The target is a DUF3892 domain-containing protein from Bacilli: MIYADKITFNRGDEKRLETIVRIHLFSTSGEGISGWYYKEDINEWLHENSYKIVVYIDPYPELIPVDGDNVKYVRSSKDDTEEDNLLKLDTYYEKQ

The starting binder is a nanobody of 118 residues: EVQLVESGGGLVQAGGSLRLSCAASGFTFGIKASGWYRQAPGKQRVVVASIFRAGSTYYPDSVKGRFTISRDNAKNTVYLQMNSLKPEDTAVYYCAKAYNFYFKKAHWGQGTQVTVSS

The two are predicted to dock like this:
Amino acid sequence: MIYADKITFNRGDEKRLETIVRIHLFSTSGEGISGWYYKEDINEWLHENSYKIVVYIDPYPELIPVDGDNVKYVRSSKDDTEEDNLLKLDTYYEKQ
Amino acid sequence: EVQLVESGGGLVQAGGSLRLSCAASGFTFGIKASGWYRQAPGKQRVVVASIFRAGSTYYPDSVKGRFTISRDNAKNTVYLQMNSLKPEDTAVYYCAKAYNFYFKKAHWGQGTQVTVSS
Repeated sequence: MIYADKITFNRGDEKRLETIVRIHLFSTSGEGISGWYYKEDINEWLHENSYKIVVYIDPYPELIPVDGDNVKYVRSSKDDTEEDNLLKLDTYYEKQ
Repeated sequence: EVQLVESGGGLVQAGGSLRLSCAASGFTFGIKASGWYRQAPGKQRVVVASIFRAGSTYYPDSVKGRFTISRDNAKNTVYLQMNSLKPEDTAVYYCAKAYNFYFKKAHWGQGTQVTVSS
């Protein structure tokens, strides 16, 4: 299983799904995928159905690719809360 | 016709560095994922670095912090900077076009030998 456990933003951006820069992934099935990846690369992988990725917050909602007008990004599958579980992950900032 | 030509291999002492290059014709690196694999005698080819379309990179733990993949889209070339080389890094290194972490098929070059002596 591949998990998303951390996200980054640029300083000064509002914290929204569209403004996530990178997502940290790790795998429980071996050395594989661990590391930071740009959301656009993850979007492409999800469209290719190459991987199933879940948010590392119970109930582990699946990541889903989203193709906006000017940005390709990801969301998690909805639960009963108003905030996307991806935005609840530990947050870091890109270096300038 | 797709062709990949690796260069920059050779003999180096442990702790040394090498920079591998891969020039492509018949396709453009910047549109697809690319990477470097290696194969030691009697072993399977394994990934040692990947670079994806938007610029994400991947390295297995055995080389993380020592190897760096980069690309130059103007020269249609992908590089592997290998630092702090160990005898265990001895292998034939192959440049590859387009794959995921586990299951994507790659188009291969002929390879370049890297030998690390102690």

On the target, the site combines a helical stretch (Glu40, Asp41, Glu44, Trp45, Glu48), strand residues (Ser34, Tyr37, Tyr38) and loop residues (Gly32, Ile33, Ser50, Tyr51), so that acidic groups lie beside aromatic and aliphatic ones. The starting nanobody meets it with two loops, CDR2 and CDR3. Numbering is sequential along each chain and follows no antibody scheme.

All structures, and all judgments of stronger or weaker binding, are computed rather than measured. Each design is compared with its parent sequence, the best one so far.

The first design changes the binder's phenylalanine 52 to tyrosine and serine 56 to valine. Phe52 rests against target Asp41 and Trp45, while Ser56 touches target Tyr37 and hydrogen-bonds to Asp41 and the Tyr38 backbone. The variant's predicted grip is far looser than before. It cannot be placed reliably on the target, although valine's lack of a hydroxyl suggests that lost hydrogen bonds contribute. The starting sequence remains the parent.

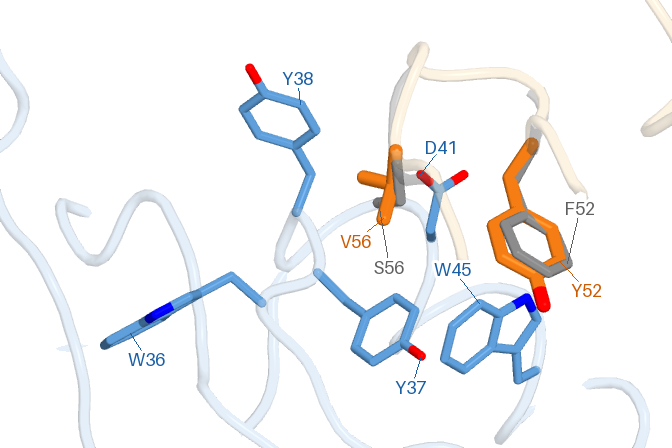
Serine 56 to valine and phenylalanine 52 to tyrosine, with old side chains gray, new ones orange, and target residues, including Tyr37, Asp41 and Trp45, blue. Here and below, any dashes link polar atoms that lie close in one sampled model; the discussion ignores those that don't recur across predictions.

In CDR3, asparagine 100 to aspartate is paired with phenylalanine 101 to methionine. Asn100 only grazes target Ser50 and Tyr51; Phe101 lies against target Ile33 and Tyr51, its backbone hydrogen-bonded to the latter. The result is predicted to be a far tighter binder and becomes the parent sequence. Met101 contacts target Trp45, Ser50 and Tyr51, while Asp100 has no steady partner. Binder Lys32 now reaches target Glu44 and forms a salt bridge with Glu48. Flexible methionine may let the binder settle against the helix, though neither substitution can be credited alone.

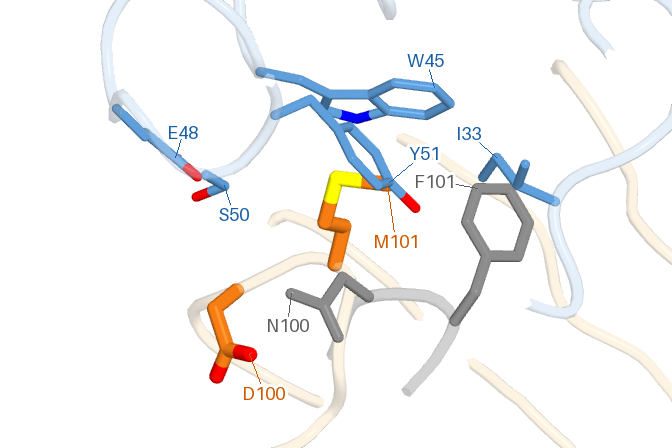
Phenylalanine 101 to methionine and asparagine 100 to aspartate, overlaid near target Trp45, Ser50 and Tyr51.

The next design takes methionine 101 to tyrosine and tyrosine 102 to valine. Both old residues touch target Ser50 and Tyr51; Met101 also meets Trp45, and Tyr102 hydrogen-bonds to the Ser50 backbone. Once these substitutions are in place, computed affinity is much lower, and the parent stays. No dependable arrangement emerges. A rigid ring may fit poorly at 101, and valine cannot supply a side-chain hydrogen bond.

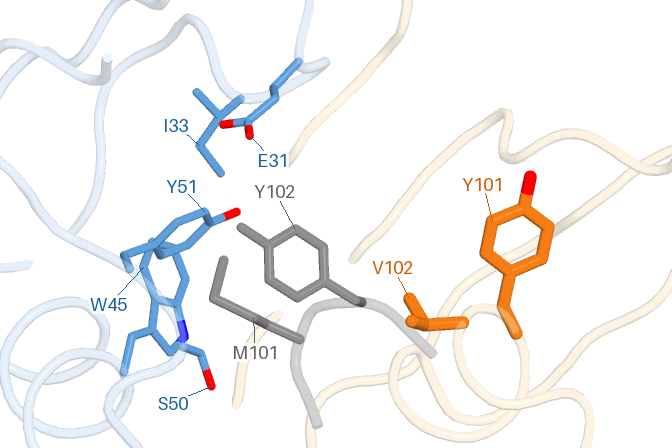
Methionine 101 to tyrosine and tyrosine 102 to valine, overlaid near target Trp45, Ser50 and Tyr51.

Phenylalanine 52 to tyrosine returns, now with serine 56 to asparagine, altering the ring on target Trp45 and the serine bonded to target Asp41 and Tyr38. Predicted binding goes down sharply, and the pair is dropped. The bound geometry is uncertain. Asparagine is polar but may be too long for serine's place, or the added hydroxyl at 52 may be responsible.

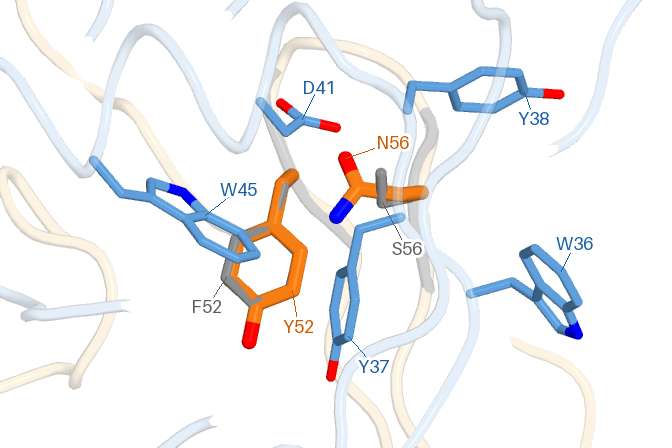
Serine 56 to asparagine and phenylalanine 52 to tyrosine, overlaid near target Tyr38, Asp41 and Trp45.

Phenylalanine 52 to valine and methionine 101 to leucine replace two residues that both lean on target Trp45. This variant's modelled hold is far looser than that of the parent, which is kept. No clear binding mode is found. Since both replacements are hydrophobic, shape and reach probably matter as well as nonpolar character.

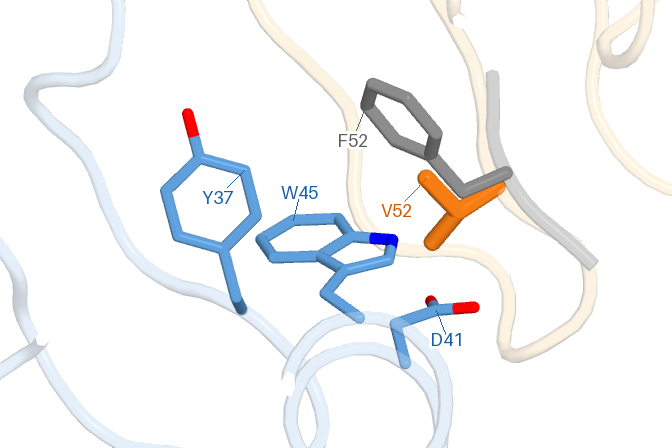
Phenylalanine 52 to valine, overlaid near target Tyr37, Asp41 and Trp45.

Another design changes phenylalanine 52 to arginine and serine 56 to proline, both at contacts with target Asp41. It is computed to be a much weaker binder than the parent and is set aside. Its contacts cannot be assigned, but proline has neither a hydroxyl nor a backbone NH to donate, and arginine may be a poor stand-in for a ring.

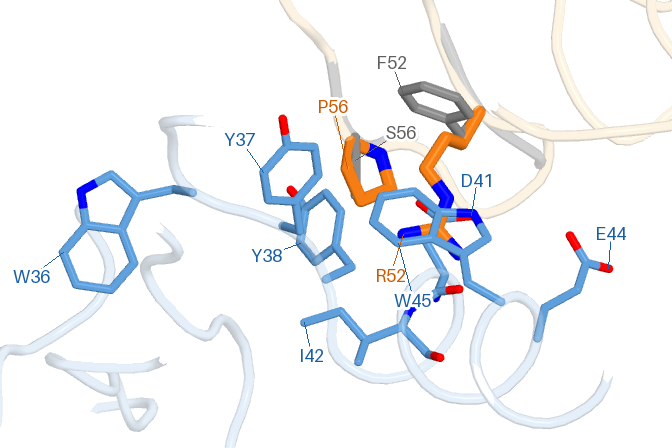
Serine 56 to proline and phenylalanine 52 to arginine, overlaid near target Tyr37, Asp41 and Trp45.

Lysine 32 to tyrosine, in CDR1, accompanies methionine 101 to tryptophan. Lys32 pairs with target Glu48, and Met101 lies among target Trp45, Ser50 and Tyr51. With both substitutions, affinity is expected to be far lower, so the parent stands. No convincing complex forms in the prediction; the lost positive charge and the bulky indole are both plausible causes.

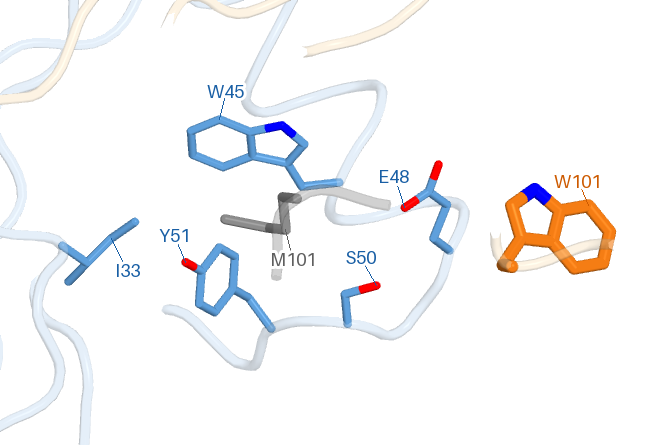
Methionine 101 to tryptophan, overlaid near target Trp45, Glu48 and Tyr51.

Phenylalanine 52 to glutamine is combined with glycine 55 to aspartate. Phe52 sits against target Asp41 and Trp45, whereas Gly55 merely brushes target Tyr38 and Asp41. Modelled binding falls steeply, and neither substitution is retained. The binder's position is unresolved, but the design removes an aromatic contact and could bring a repelling carboxylate close to Asp41.

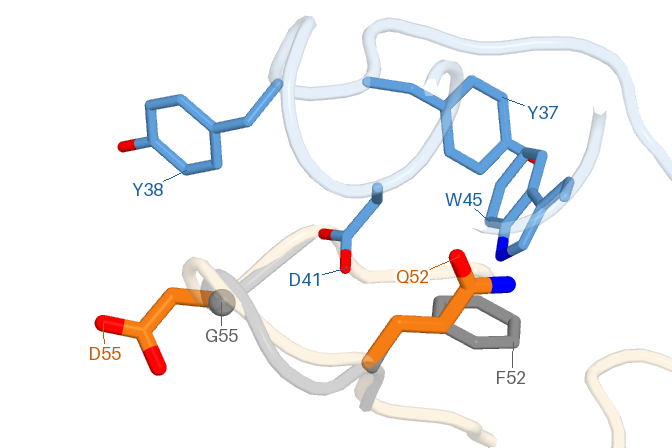
Phenylalanine 52 to glutamine and glycine 55 to aspartate, overlaid near target Tyr38, Asp41 and Trp45.

Tyrosine 99 to valine comes with tyrosine 102 to phenylalanine. Tyr99 has marginal contact with target Glu48; Tyr102 touches target Tyr51 and hydrogen-bonds to the Ser50 backbone. The predicted grip is looser than before, and the parent is unchanged. Val99 finds no consistent partner, Phe102 lies against target Ile2, Glu31 and Tyr51, and binder Lys32 loses target Glu44 and Glu48. The missing hydrogen bond and salt bridge probably outweigh the new packing.

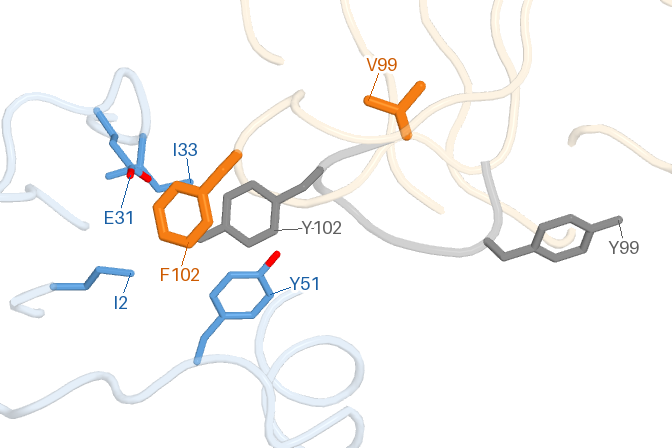
Tyrosine 102 to phenylalanine and tyrosine 99 to valine, overlaid near target Ile2, Glu31 and Tyr51.

Serine 56 to glycine and tyrosine 102 to histidine alter residues that hydrogen-bond to the target backbone, at Tyr38 and Ser50 respectively. The resulting binder is predicted to be far weaker than the parent and goes no further. It has no well-defined placement. Glycine cannot crowd the site, so any cost at 56 more likely reflects the missing side chain or added flexibility.

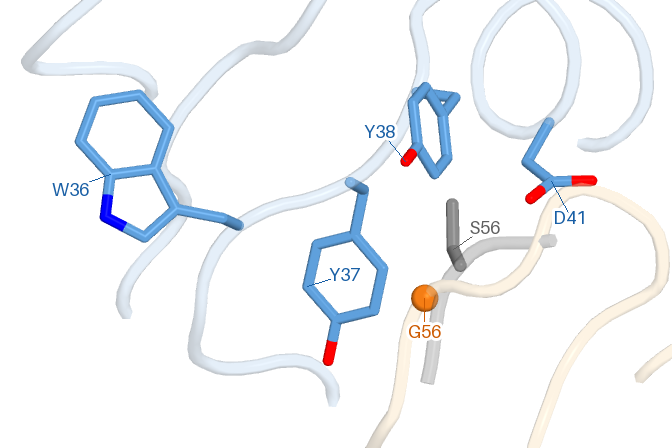
Serine 56 to glycine, beside target Tyr37, Tyr38 and Asp41.

Arginine 53 to serine and serine 56 to arginine exchange two CDR2 residues. Both originals hydrogen-bond to target Asp41, and Arg53 also forms a salt bridge with target Glu44. After the exchange, computed affinity is much lower, and the parent carries on. No trustworthy structure results. Net charge is the same, which suggests that the placement of these side chains is what counts.

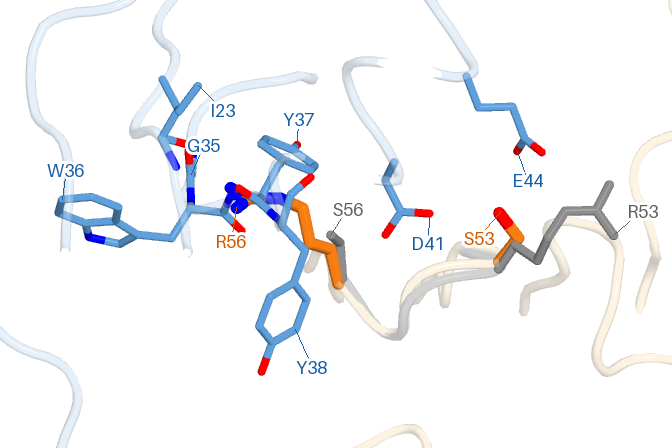
Serine 56 to arginine and arginine 53 to serine, overlaid near target Tyr37, Asp41 and Glu44.

Arginine 53 to asparagine is paired with tyrosine 58 to phenylalanine. Arg53 makes its salt bridge with target Glu44, and Tyr58 rests on target Gly32 and Ile33. Predicted binding goes up, and this design becomes the parent sequence. Asn53 keeps the backbone bond to target Asp41 and both touches and hydrogen-bonds to Glu44, while Phe58 keeps the same neighbours. The salt bridge and the hydroxyl both appear dispensable, though the contacts do not show which change helps.

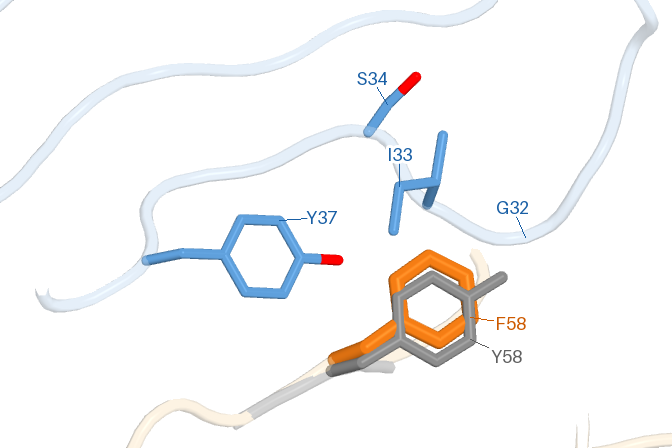
Tyrosine 58 to phenylalanine, beside target Gly32, Ile33, Ser34 and Tyr37.

Next come glycine 55 to alanine and threonine 57 to valine. In this parent, the Gly55 backbone hydrogen-bonds to target Asp41, and Thr57 skims target Trp36 and Tyr37. The variant's computed grip is far looser, and it is discarded. Its orientation on the target is uncertain. The loop may need a backbone conformation that glycine adopts easily, although Thr57 could also matter.

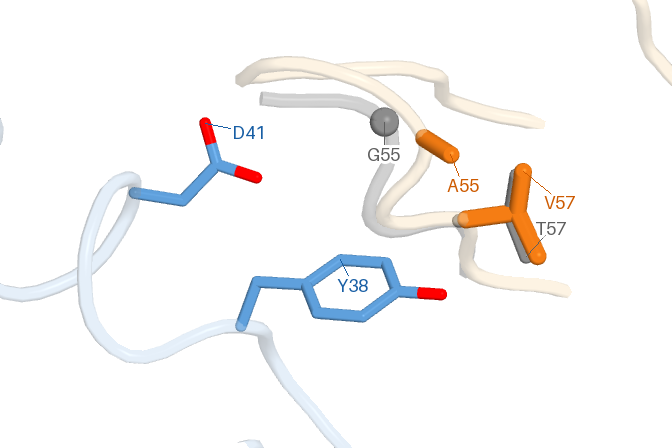
Threonine 57 to valine and glycine 55 to alanine, overlaid near target Tyr38 and Asp41.

Phenylalanine 58 to leucine and tyrosine 102 to asparagine replace two rings, the first on target Gly32 and Ile33, the second on target Tyr51. The result is predicted to be a tighter binder and becomes the parent sequence. The binder shifts: Leu58 meets target Ile33, Tyr37, Trp45 and Tyr51, and Asn102 hydrogen-bonds to target Ser50. Binder Lys32 gains a salt bridge with target Glu44, which loses its hydrogen bond to Asn53. Binder Ala54 and Ser56 gain contacts with target Tyr38 and Trp45 respectively, while Lys32 and Phe52 give up some packing. Leucine's fit in the hydrophobic cluster is a plausible cause, but its effect is not separated from asparagine's.

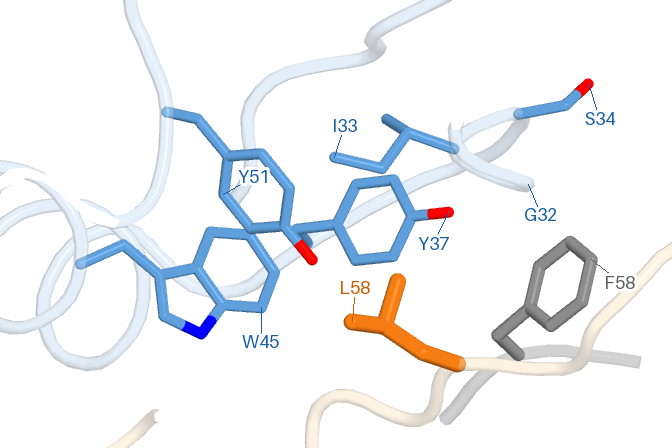
Phenylalanine 58 to leucine, beside target Ile33, Tyr37, Trp45 and Tyr51.

Aspartate 100 to asparagine and methionine 101 to phenylalanine restore two starting residues. Asp100 sits near the like charge of target Glu48; Met101 now lies along target Glu44, Trp45 and Glu48. With the reversal, expected affinity is far lower, and the parent is kept. Phe101 has the same partners as methionine, Asn100 scarcely reaches Glu48, and binder Asn102 loses its bond to target Ser50. CDR3 may be displaced, but the contacts do not fully explain so large a drop.

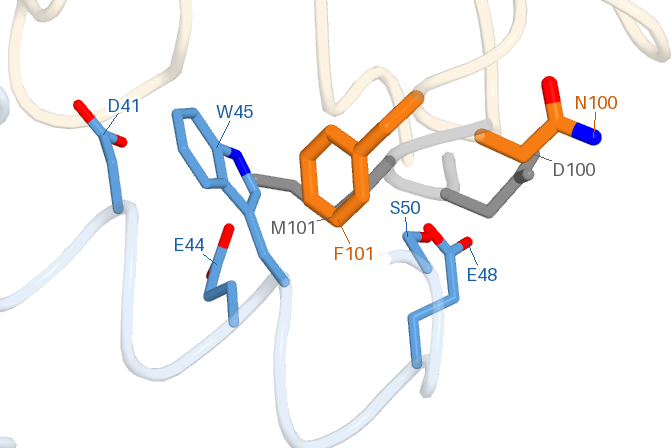
Methionine 101 to phenylalanine and aspartate 100 to asparagine, beside target Glu44, Trp45 and Glu48.

Alanine 54 to methionine joins leucine 58 to phenylalanine. Ala54 touches target Tyr38 and bonds through its backbone to Asp41, and Leu58 occupies the hydrophobic cluster. Computed binding goes down markedly, so neither is adopted. Met54 adds contacts with target Glu40 and Asp41, but Phe58 reaches only target Gly32 and Ile33. Binder Gly55 loses its bond to Asp41, and Ser56 its contact with target Trp45, suggesting that CDR2 is less well seated.

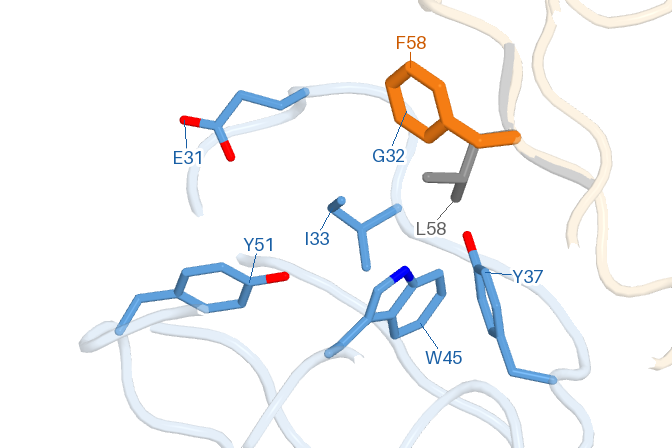
Leucine 58 to phenylalanine, beside target Gly32, Ile33, Trp45 and Tyr51.

Phenylalanine 52 to proline and leucine 58 to isoleucine change two of the binder's contacts with target Trp45. The modelled grip is much looser than that of the parent, which stays. No reliable contacts can be read. Proline removes the aromatic ring and constrains the backbone, and isoleucine's branching may not reproduce leucine's fit.

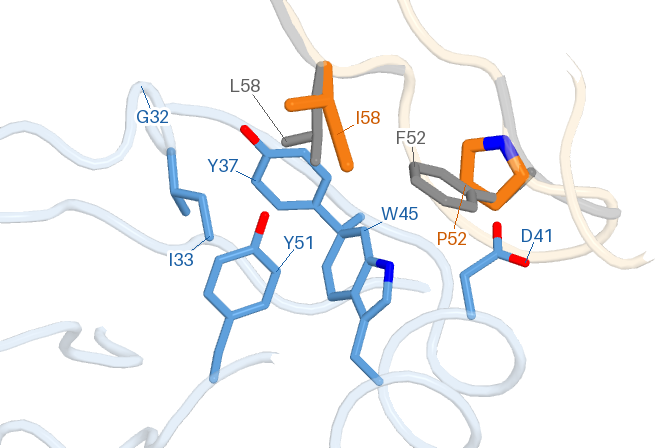
Leucine 58 to isoleucine and phenylalanine 52 to proline, overlaid near target Ile33, Asp41 and Trp45.

Serine 56 to phenylalanine is tried with aspartate 100 to lysine. Ser56 lies among target Tyr37, Tyr38, Asp41 and Trp45, and Asp100 is close to target Glu48. The design is predicted to bind far more weakly than the parent and is not kept. It has no settled position on the target. Lysine might attract Glu48, but a large ring in serine's confined place probably overrides any benefit.

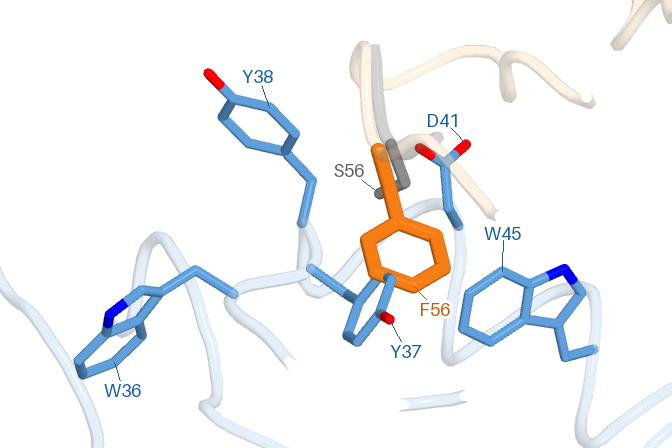
Serine 56 to phenylalanine, overlaid near target Tyr37, Tyr38, Asp41 and Trp45.

The best design of the series carries Asn53, Leu58, Asp100, Met101 and Asn102. Its interface is modelled with confidence, and its predicted binding is far better than that of the starting nanobody.

Its sequence is: EVQLVESGGGLVQAGGSLRLSCAASGFTFGIKASGWYRQAPGKQRVVVASIFNAGSTLYPDSVKGRFTISRDNAKNTVYLQMNSLKPEDTAVYYCAKAYDMNFKKAHWGQGTQVTVSS

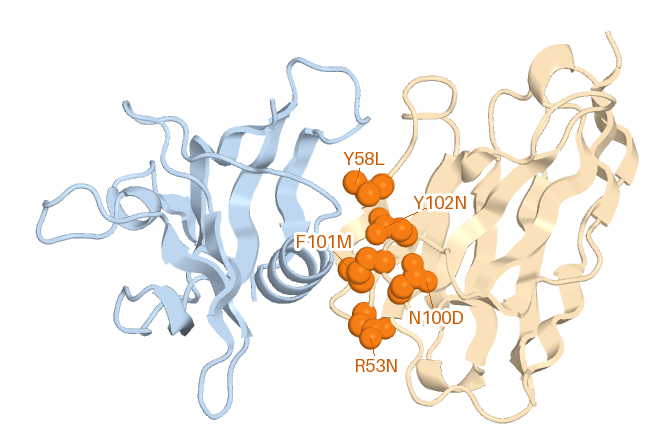
The whole final complex, with the target pale blue, the binder pale orange, and side chains that differ from the start as orange spheres.

The predictions favor a binder whose CDR2 wraps closely around target Asp41, with backbone hydrogen bonds from positions 53 to 56. Glycine at 55 and the small hydroxyl-bearing serine at 56 suit this arrangement, and neutral asparagine suffices at 53. Around target Trp45 they favor hydrophobic side chains of particular shapes: phenylalanine at 52, flexible methionine at 101, and leucine at 58, which also reaches target Ile33, Tyr37 and Tyr51. Polar contacts complete the interface, with binder Lys32 pairing with target Glu44 and Glu48, Asn102 bonding to target Ser50, and framework Lys64 bonding to the backbone of target Gly32.

The predictions disfavor every design that replaces Phe52, Gly55 or Ser56, as well as those that exchange Met101 for an aromatic residue or leucine. Nor does the acidic site simply reward positive charge, since the best design gives up Arg53 and carries Asp100. Because all substitutions come in pairs, these preferences are inferences, firmest at 52, 56 and 101, where several different replacements point the same way.